The binder in this story covers a patch of strand, loop and helix on a KTSC domain-containing protein from Methanoregula sp. It is a 73-residue minibinder, and it meets that surface mainly through its third helix. All the structures and binding effects here are computed predictions, and none has been measured.

The target: MERQVVKSVILRSAGYDDVMKILEIEFTSGQVYRFSAVPEKIWKGLMQSPEAGKYFSEKIRPKFRSRLVAGSS

The starting binder: MSAFVRYLFREYRRFVRRNGSGREFRRLKRDIARQARSERRRKDAREIFLLFDFLFEPRMEALGLPPDDEEDQ

Backbone model:
């Protein structure tokens, strides 16, 4: 999954698989998480947000299940 | 990444290693907030605290394991 750089204190990069509906986020901590069942609308909103960290915390974290896929847990 | 942000991540990792409680986590955040002497540091700390909340919550929930995978008893 290809990721794009995100300008945020807490997010480093994010990518999206529109077939599997998986949003992958690399945090500045070095951990990478995948969020399942994420509509493309949410992905586009994240990449268009002037405050991506706030968008994540308000629109993504409370709504979608995640799993750690890389980095220290 | 600024030295202040690196310091925040270091303190968080130290807190996690000692299996800190939710009450101790709130105290850690309060102590760090007192050290944030500029508006930029306070803003960065607020965003980092949101990330720490996300990272701390799945650690306690997602494994579903009693702390005794780290059986230190």
């Amino acid at each position: 999954m290809e990721r794009q750089v995100v300008k945020s204190v807490i997010l480093r990069s994010a990518g999206y698989d529109d077939v599997m509906k998986i949003l992958e986020i690399e945090f500045t901590s070095g951990q990478v998480y995948r969020f399942s069942a994420v509509p493309e609308k949410i992905w586009k909103g994240l990449m268009q947000s002037p405050e991506a960290g706030k968008y994540f915390s308000e629109k993504i974290r409370p709504k979608f299940r995640s799993r750690l896929v890389a980095g220290s847990s | 990444m600024s030295a202040f942000v690196r310091y925040l991540f270091r303190e968080y990792r130290r807190f996690v290693r000692r299996n800190g409680s939710g009450r101790e986590f709130r105290r850690l955040k309060r102590d760090i907030a007192r050290q944030a002497r500029s508006e930029r540091r306070r803003k960065d700390a607020r965003e980092i605290f949101l990330l720490f909340d996300f990272l701390f919550e799945p650690r306690m929930e997602a494994l579903g394991l009693p702390p005794d995978d780290e059986e230190d008893q």

Each candidate is made from the baseline, the best design so far, and compared with it. Mutations are always in the binder.

## Isoleucine at position 55

Leu55, on the third helix, rests against the target's Tyr33. Is Leu55→Ile good or bad for binding? Bad, the prediction says. The candidate has no reliable docked position. Isoleucine is just as greasy as leucine but branches closer to the backbone, so it may suit the helix or the space beside Tyr33 less well.

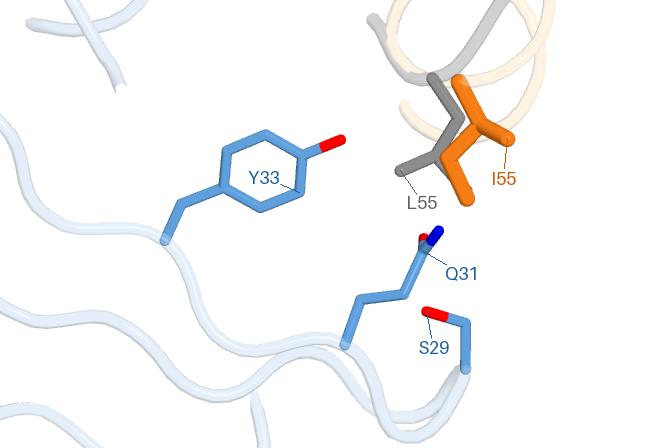
Leu55→Ile near the target's Ser29, Gln31 and Tyr33, with the old side chain in gray, the new one in orange and target residues in blue. Here and below, any dashes link polar atoms that lie close in one sampled model; the discussion ignores those that don't recur across predictions.

## Proline at position 44

Asp44, in the same helix, only grazes the target's Val9. Does Asp44→Pro reduce binding? Yes, predicted binding drops, and the complex becomes uncertain. Proline lacks the backbone NH that a helix uses for hydrogen bonding, so it probably disturbs the main binding helix.

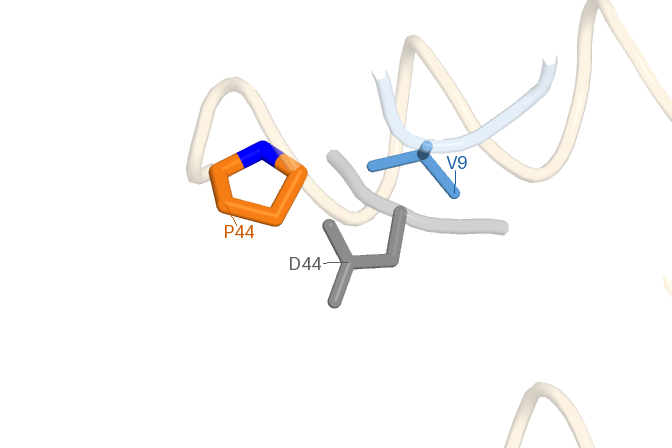
Asp44→Pro near the target's Val9, with the candidate laid onto the baseline's pose.

## Positions 47, 50, 51 and 55

This candidate combines Glu47→Lys, Leu50→Met, Leu51→Arg and Leu55→Phe. In the baseline, Glu47 touches the target's Val9, Leu51 its Ile10 and Phe27, and Leu55 its Tyr33. Leu50 lies against its Ser57 and makes a backbone hydrogen bond to its Arg61. Which design binds more strongly?

The baseline is predicted to, and the candidate finds no convincing placement. A charged arginine facing oily Ile10 and Phe27 is a plausible culprit, but the mutations come together and none can be singled out.

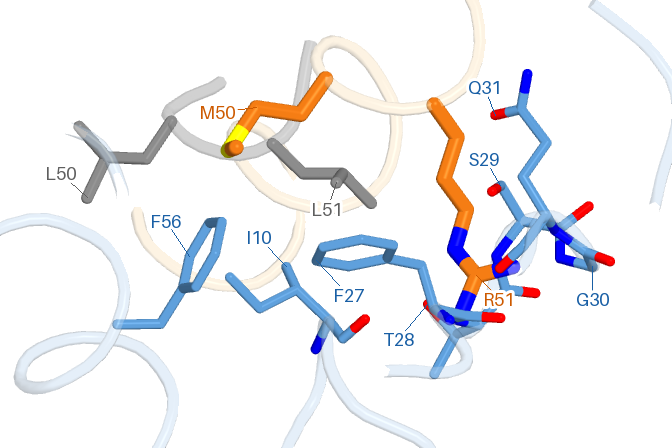
Leu50→Met and Leu51→Arg, laid onto the baseline's pose, near target residues including Ile10, Phe27 and Phe56.

## Tyrosine at position 50

Leu50, with its contacts to the target's Ser57 and Arg61, now changes alone. Would one expect Leu50→Tyr to bind less well? No, much better binding is predicted, and this becomes the baseline.

Tyr50 keeps the Ser57 contact and extends across Gly53 and Lys54 on a target helix, although the backbone hydrogen bond to Arg61 is gone. Glycine has no side chain, which leaves room for a flat ring to lie close to that helix. The broader packing probably explains the gain.

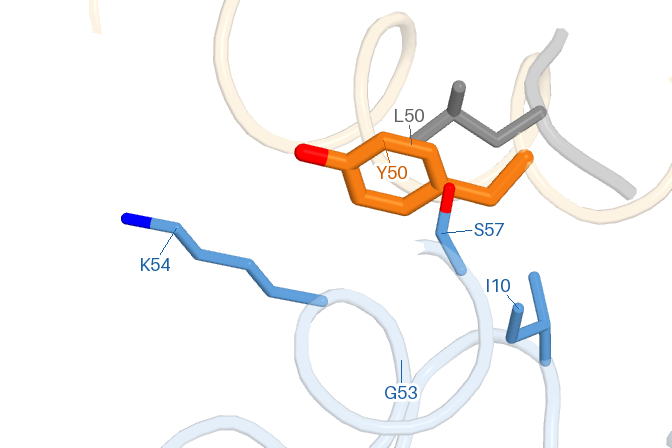
Leu50→Tyr beside the target's Ile10, Gly53, Lys54 and Ser57.

## Glutamate at position 41

Arg41 belongs to the third helix but has no lasting contact with the target. Is Arg41→Glu good or bad for binding? Very bad, by prediction, with no dependable binding arrangement left. Direct contacts don't explain this. Reversing the charge might upset the binder's own fold or its longer-range electrostatics.

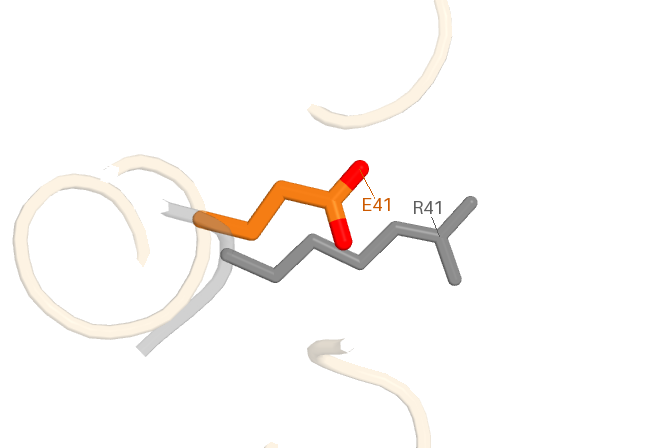
Arg41→Glu, with no target residue close enough to be drawn.

## Tyrosine at position 51

Leu51 nestles against the target's Ile10 and Phe27. Does Leu51→Tyr reduce binding? Yes, predicted binding falls sharply, and the candidate cannot be placed with confidence. This hydrophobic spot probably has little room for a rigid ring and little to offer a hydroxyl group.

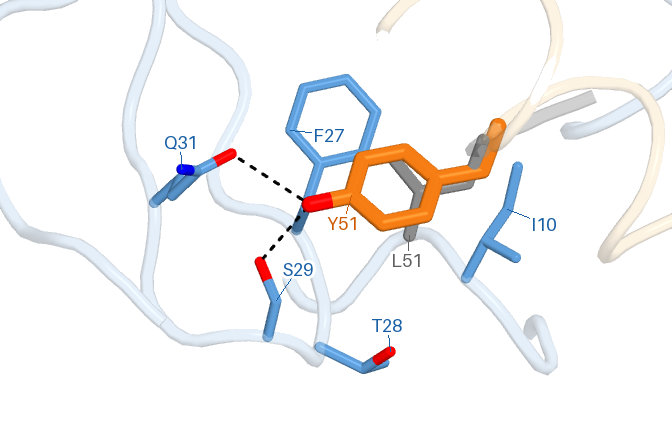
Leu51→Tyr near the target's Ile10, Phe27, Thr28, Ser29 and Gln31.

## Glutamate at position 48

Ile48 leans on the target's Val9. Which binds more strongly, Ile48→Glu or the baseline? The baseline, by a wide predicted margin. The candidate's pose is unresolved, but a likely reason is that glutamate would have to shed water beside a valine that offers its charge no partner.

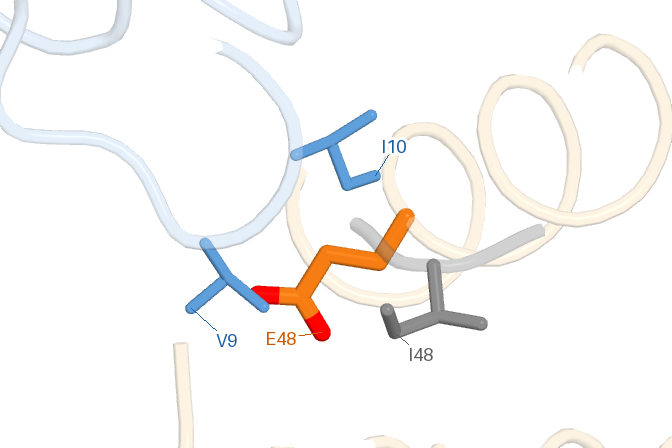
Ile48→Glu beside the target's Val9 and Ile10.

## Threonine at position 21

Ser21 sits in a binder loop, clear of the target. Should we expect Ser21→Thr to bind less well? No, comparable binding is predicted, and the baseline stays. Threonine makes no regular target contact either, and the loop seems to tolerate its extra methyl group.

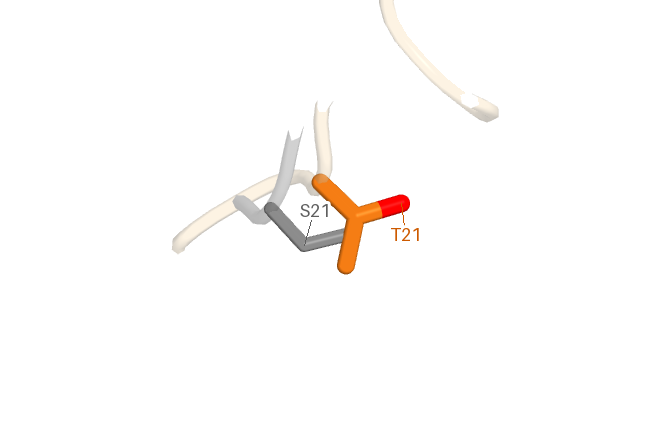
Ser21→Thr, with no target residue near enough to show.

## Tryptophan at position 57

Glu57, on the third helix, forms a salt bridge with the target's Arg61. Is Glu57→Trp good or bad for binding? The predicted effect is severely bad, and no trustworthy complex emerges. Tryptophan can stack against arginine in some settings, but here losing the negative charge, adding bulk, or both seem to outweigh that possibility.

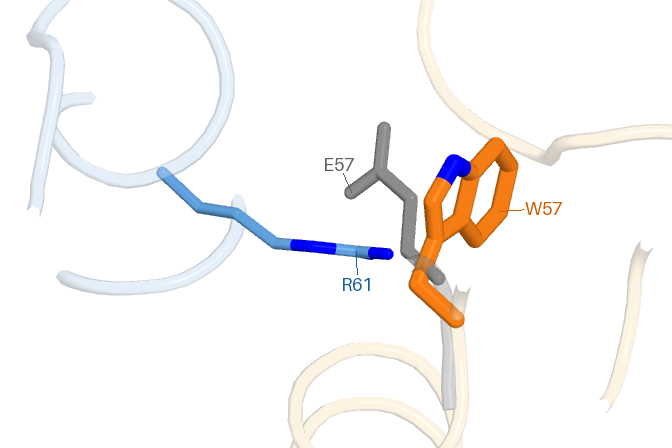
Glu57→Trp next to the target's Arg61.

## Leucine at position 25

Phe25, on the second helix, does not consistently touch the target. Does Phe25→Leu reduce binding? Yes, predicted binding is weaker.

Leu25 also stays off the target, yet the interface shifts. The binder's Lys43 gains a salt bridge with the target's Glu51, and the binder's Ile48 reaches the target's Ile10, while Glu47 loses its contact with Val9. These changes don't clearly explain the decline. Perhaps the smaller side chain alters how the binder's helices pack together.

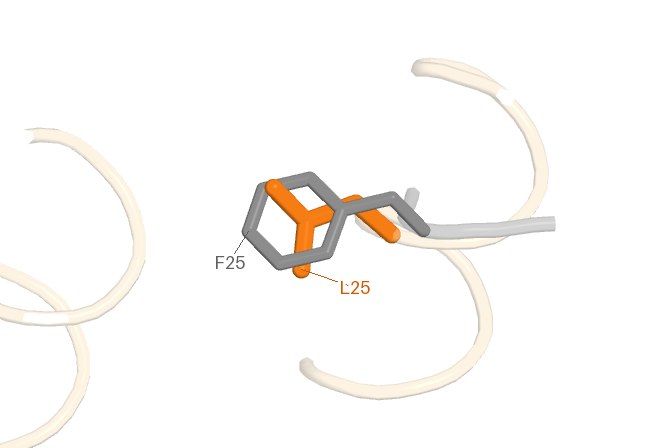
Phe25→Leu, with no target residue within drawing range.

## Positions 47, 48, 54 and 55

Here Glu47→Met, Ile48→Val, Phe54→Tyr and Leu55→His arrive together. Glu47 and Ile48 both touch the target's Val9, and Leu55 its Tyr33. Phe54 sits among the target's Phe27, Tyr33, Phe35, Phe56, Arg61 and Ser66. Which design binds more strongly?

The baseline is far ahead in the prediction, and the candidate has no credible pose. Tyrosine and histidine would bring polar groups to a largely aromatic patch, which could be costly, though the loss cannot be assigned to any one mutation.

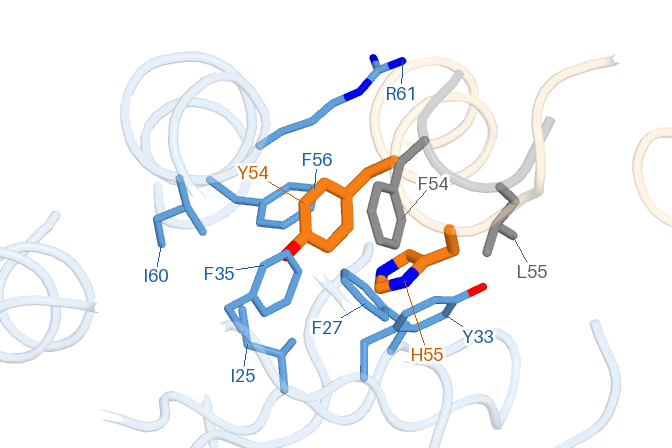
Phe54→Tyr and Leu55→His, laid onto the baseline's pose, near target residues including Phe27, Tyr33, Phe35, Phe56 and Arg61.

## Positions 11, 31, 48 and 68

This candidate carries Glu11→Gln in the first helix, Asp31→Arg in the second, Ile48→Met in the third and Asp68→Asn in a loop. Of the original residues, only Ile48 holds a steady target contact, with Val9. Would one expect weaker binding? No, stronger binding is predicted, and all four mutations enter the baseline.

Met48 still touches Val9, and the other three remain off the interface. Methionine's flexible chain may fit better, or the binder may benefit from carrying less negative charge. This comparison cannot separate those explanations.

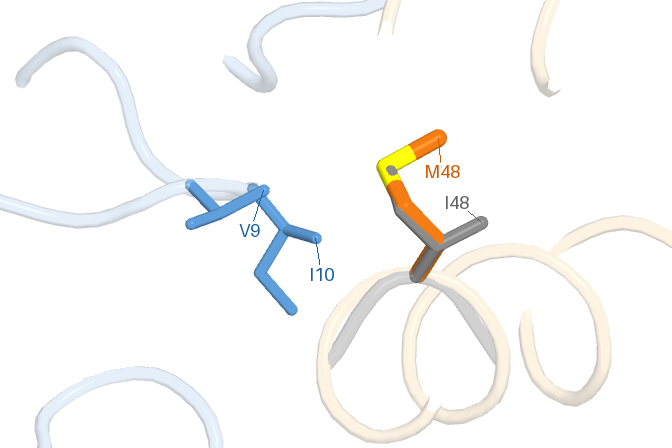
Ile48→Met beside the target's Val9 and Ile10.

## Aspartate at position 50

Tyr50 covers the target's Gly53, Lys54 and Ser57. Is Tyr50→Asp good or bad for binding? Bad, with a large predicted loss. Asp50 touches Ser57 and hydrogen-bonds to it, but no longer reaches Gly53 or Lys54. The new bond apparently cannot replace the ring's coverage, which fits tyrosine's earlier advantage over leucine.

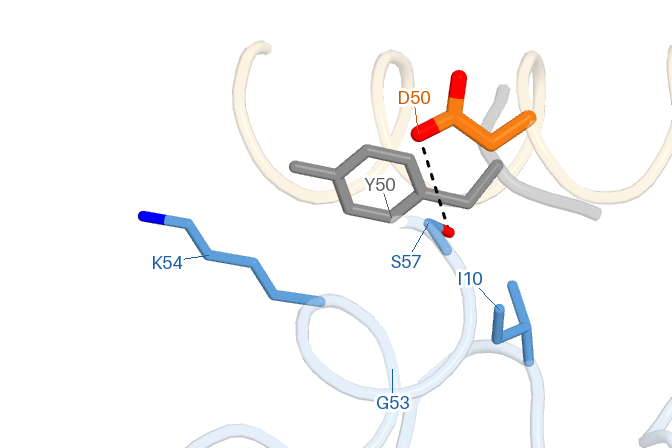
Tyr50→Asp beside the target's Ile10, Gly53, Lys54 and Ser57.

## Glutamine at position 58

Pro58 lies in the third helix without a persistent target contact. Does Pro58→Gln reduce binding? No, predicted binding increases, and the candidate becomes the baseline.

Gln58 rests on the target's Tyr33 and forms a hydrogen bond with its Ser66. Glutamine's length and polar tip seem well suited to this edge of the aromatic patch. Removing a proline may also steady the helix.

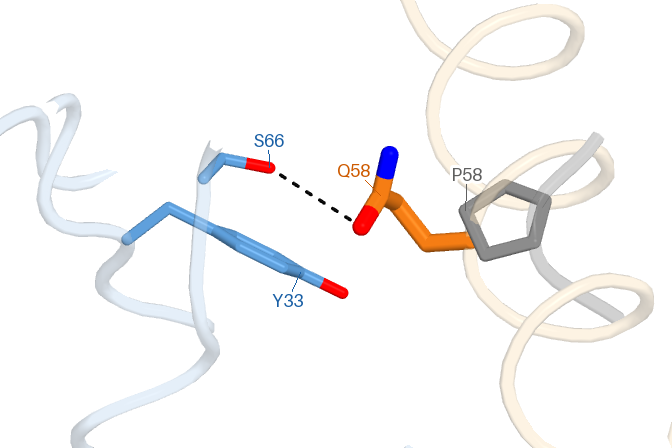
Pro58→Gln near the target's Tyr33 and Ser66.

## Leucine at position 48

Met48 lies against the target's Val9. Which binds more strongly, Met48→Leu or the baseline? Neither, as the two look equivalent in the prediction, so methionine stays. Leu48 touches Ile10 as well as Val9, to no evident advantage. Given the result with glutamate, the position seems to need a hydrophobic side chain while allowing some choice of shape.

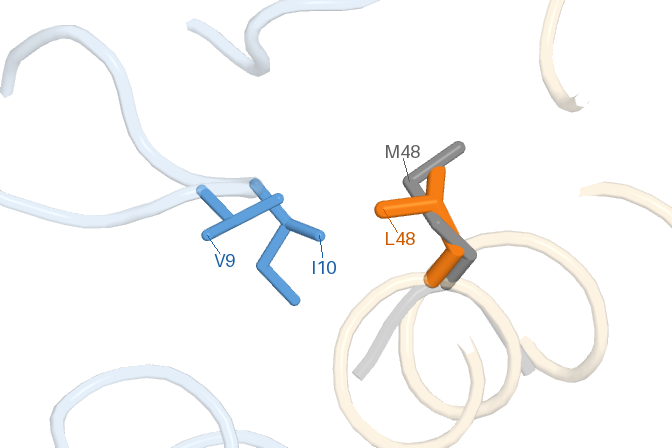
Met48→Leu beside the target's Val9 and Ile10.

## Aspartate at position 70

Glu70, in the binder's tail, has no stable contact with the target. Would one expect Glu70→Asp to bind less well? No, predicted binding is about the same, and the baseline is kept. Aspartate preserves the charge and also stays off the interface, so little change makes sense.

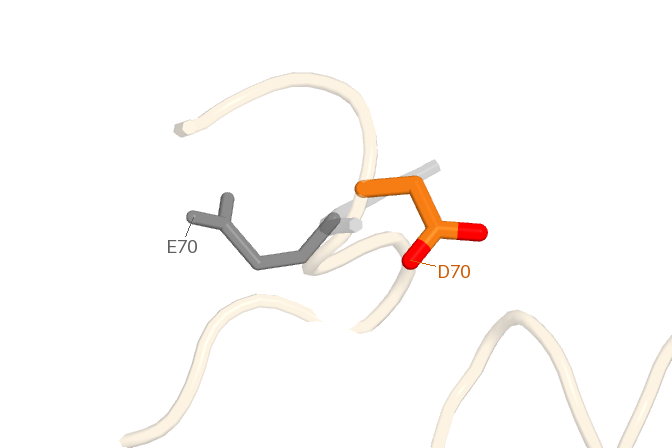
Glu70→Asp, with no target residue close enough to appear.

## The resulting design

The best design overall is the one reached with Pro58→Gln: MSAFVRYLFRQYRRFVRRNGSGREFRRLKRRIARQARSERRRKDAREMFYLFDFLFEQRMEALGLPPNDEEDQ

It also carries Leu50→Tyr, Glu11→Gln, Asp31→Arg, Ile48→Met and Asp68→Asn. It is predicted to bind far better than the starting binder, and its interface is modelled with confidence.

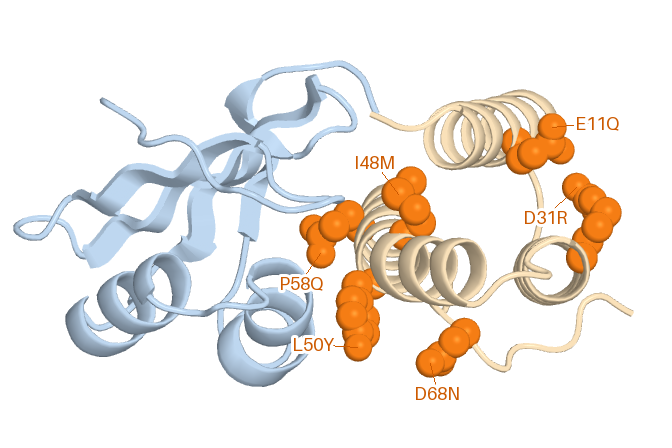
The whole final complex, with the target in pale blue, the binder in pale orange and side chains that differ from the start as orange spheres.

## What this target wants

The predictions favor an intact helix with a hydrophobic face. At its center, the binder's Phe54 sits among the target's Phe27, Tyr33, Phe35, Phe56 and Arg61, though it was never varied alone. Leucine is the favored choice among those tried at binder position 51, against Ile10 and Phe27, and at 55, against Tyr33. Methionine or leucine suits position 48 beside Val9, and a broad tyrosine ring suits position 50 over Gly53, Lys54 and Ser57.

Around that core, the predictions favor polar residues with matching partners: Glu57 for the target's Arg61, and Gln58 for its Tyr33 and Ser66. In the final model, the binder's Glu61 also pairs with the target's Arg65, and Glu47 touches Val9. The first helix lends support, with Val5 on the target's Val9, Phe9 on Thr28 and Ser29, and Arg13 hydrogen-bonded to the backbone of Ser29.

The predictions argue against acidic side chains at binder positions 48 and 50, tyrosine at 51, isoleucine at 55, tryptophan at 57, and proline at 44 or 58. Conservative swaps in the loop and tail appear harmless, but Arg41 and Phe25 are best kept, since changing either weakens predicted binding even though neither steadily touches the target.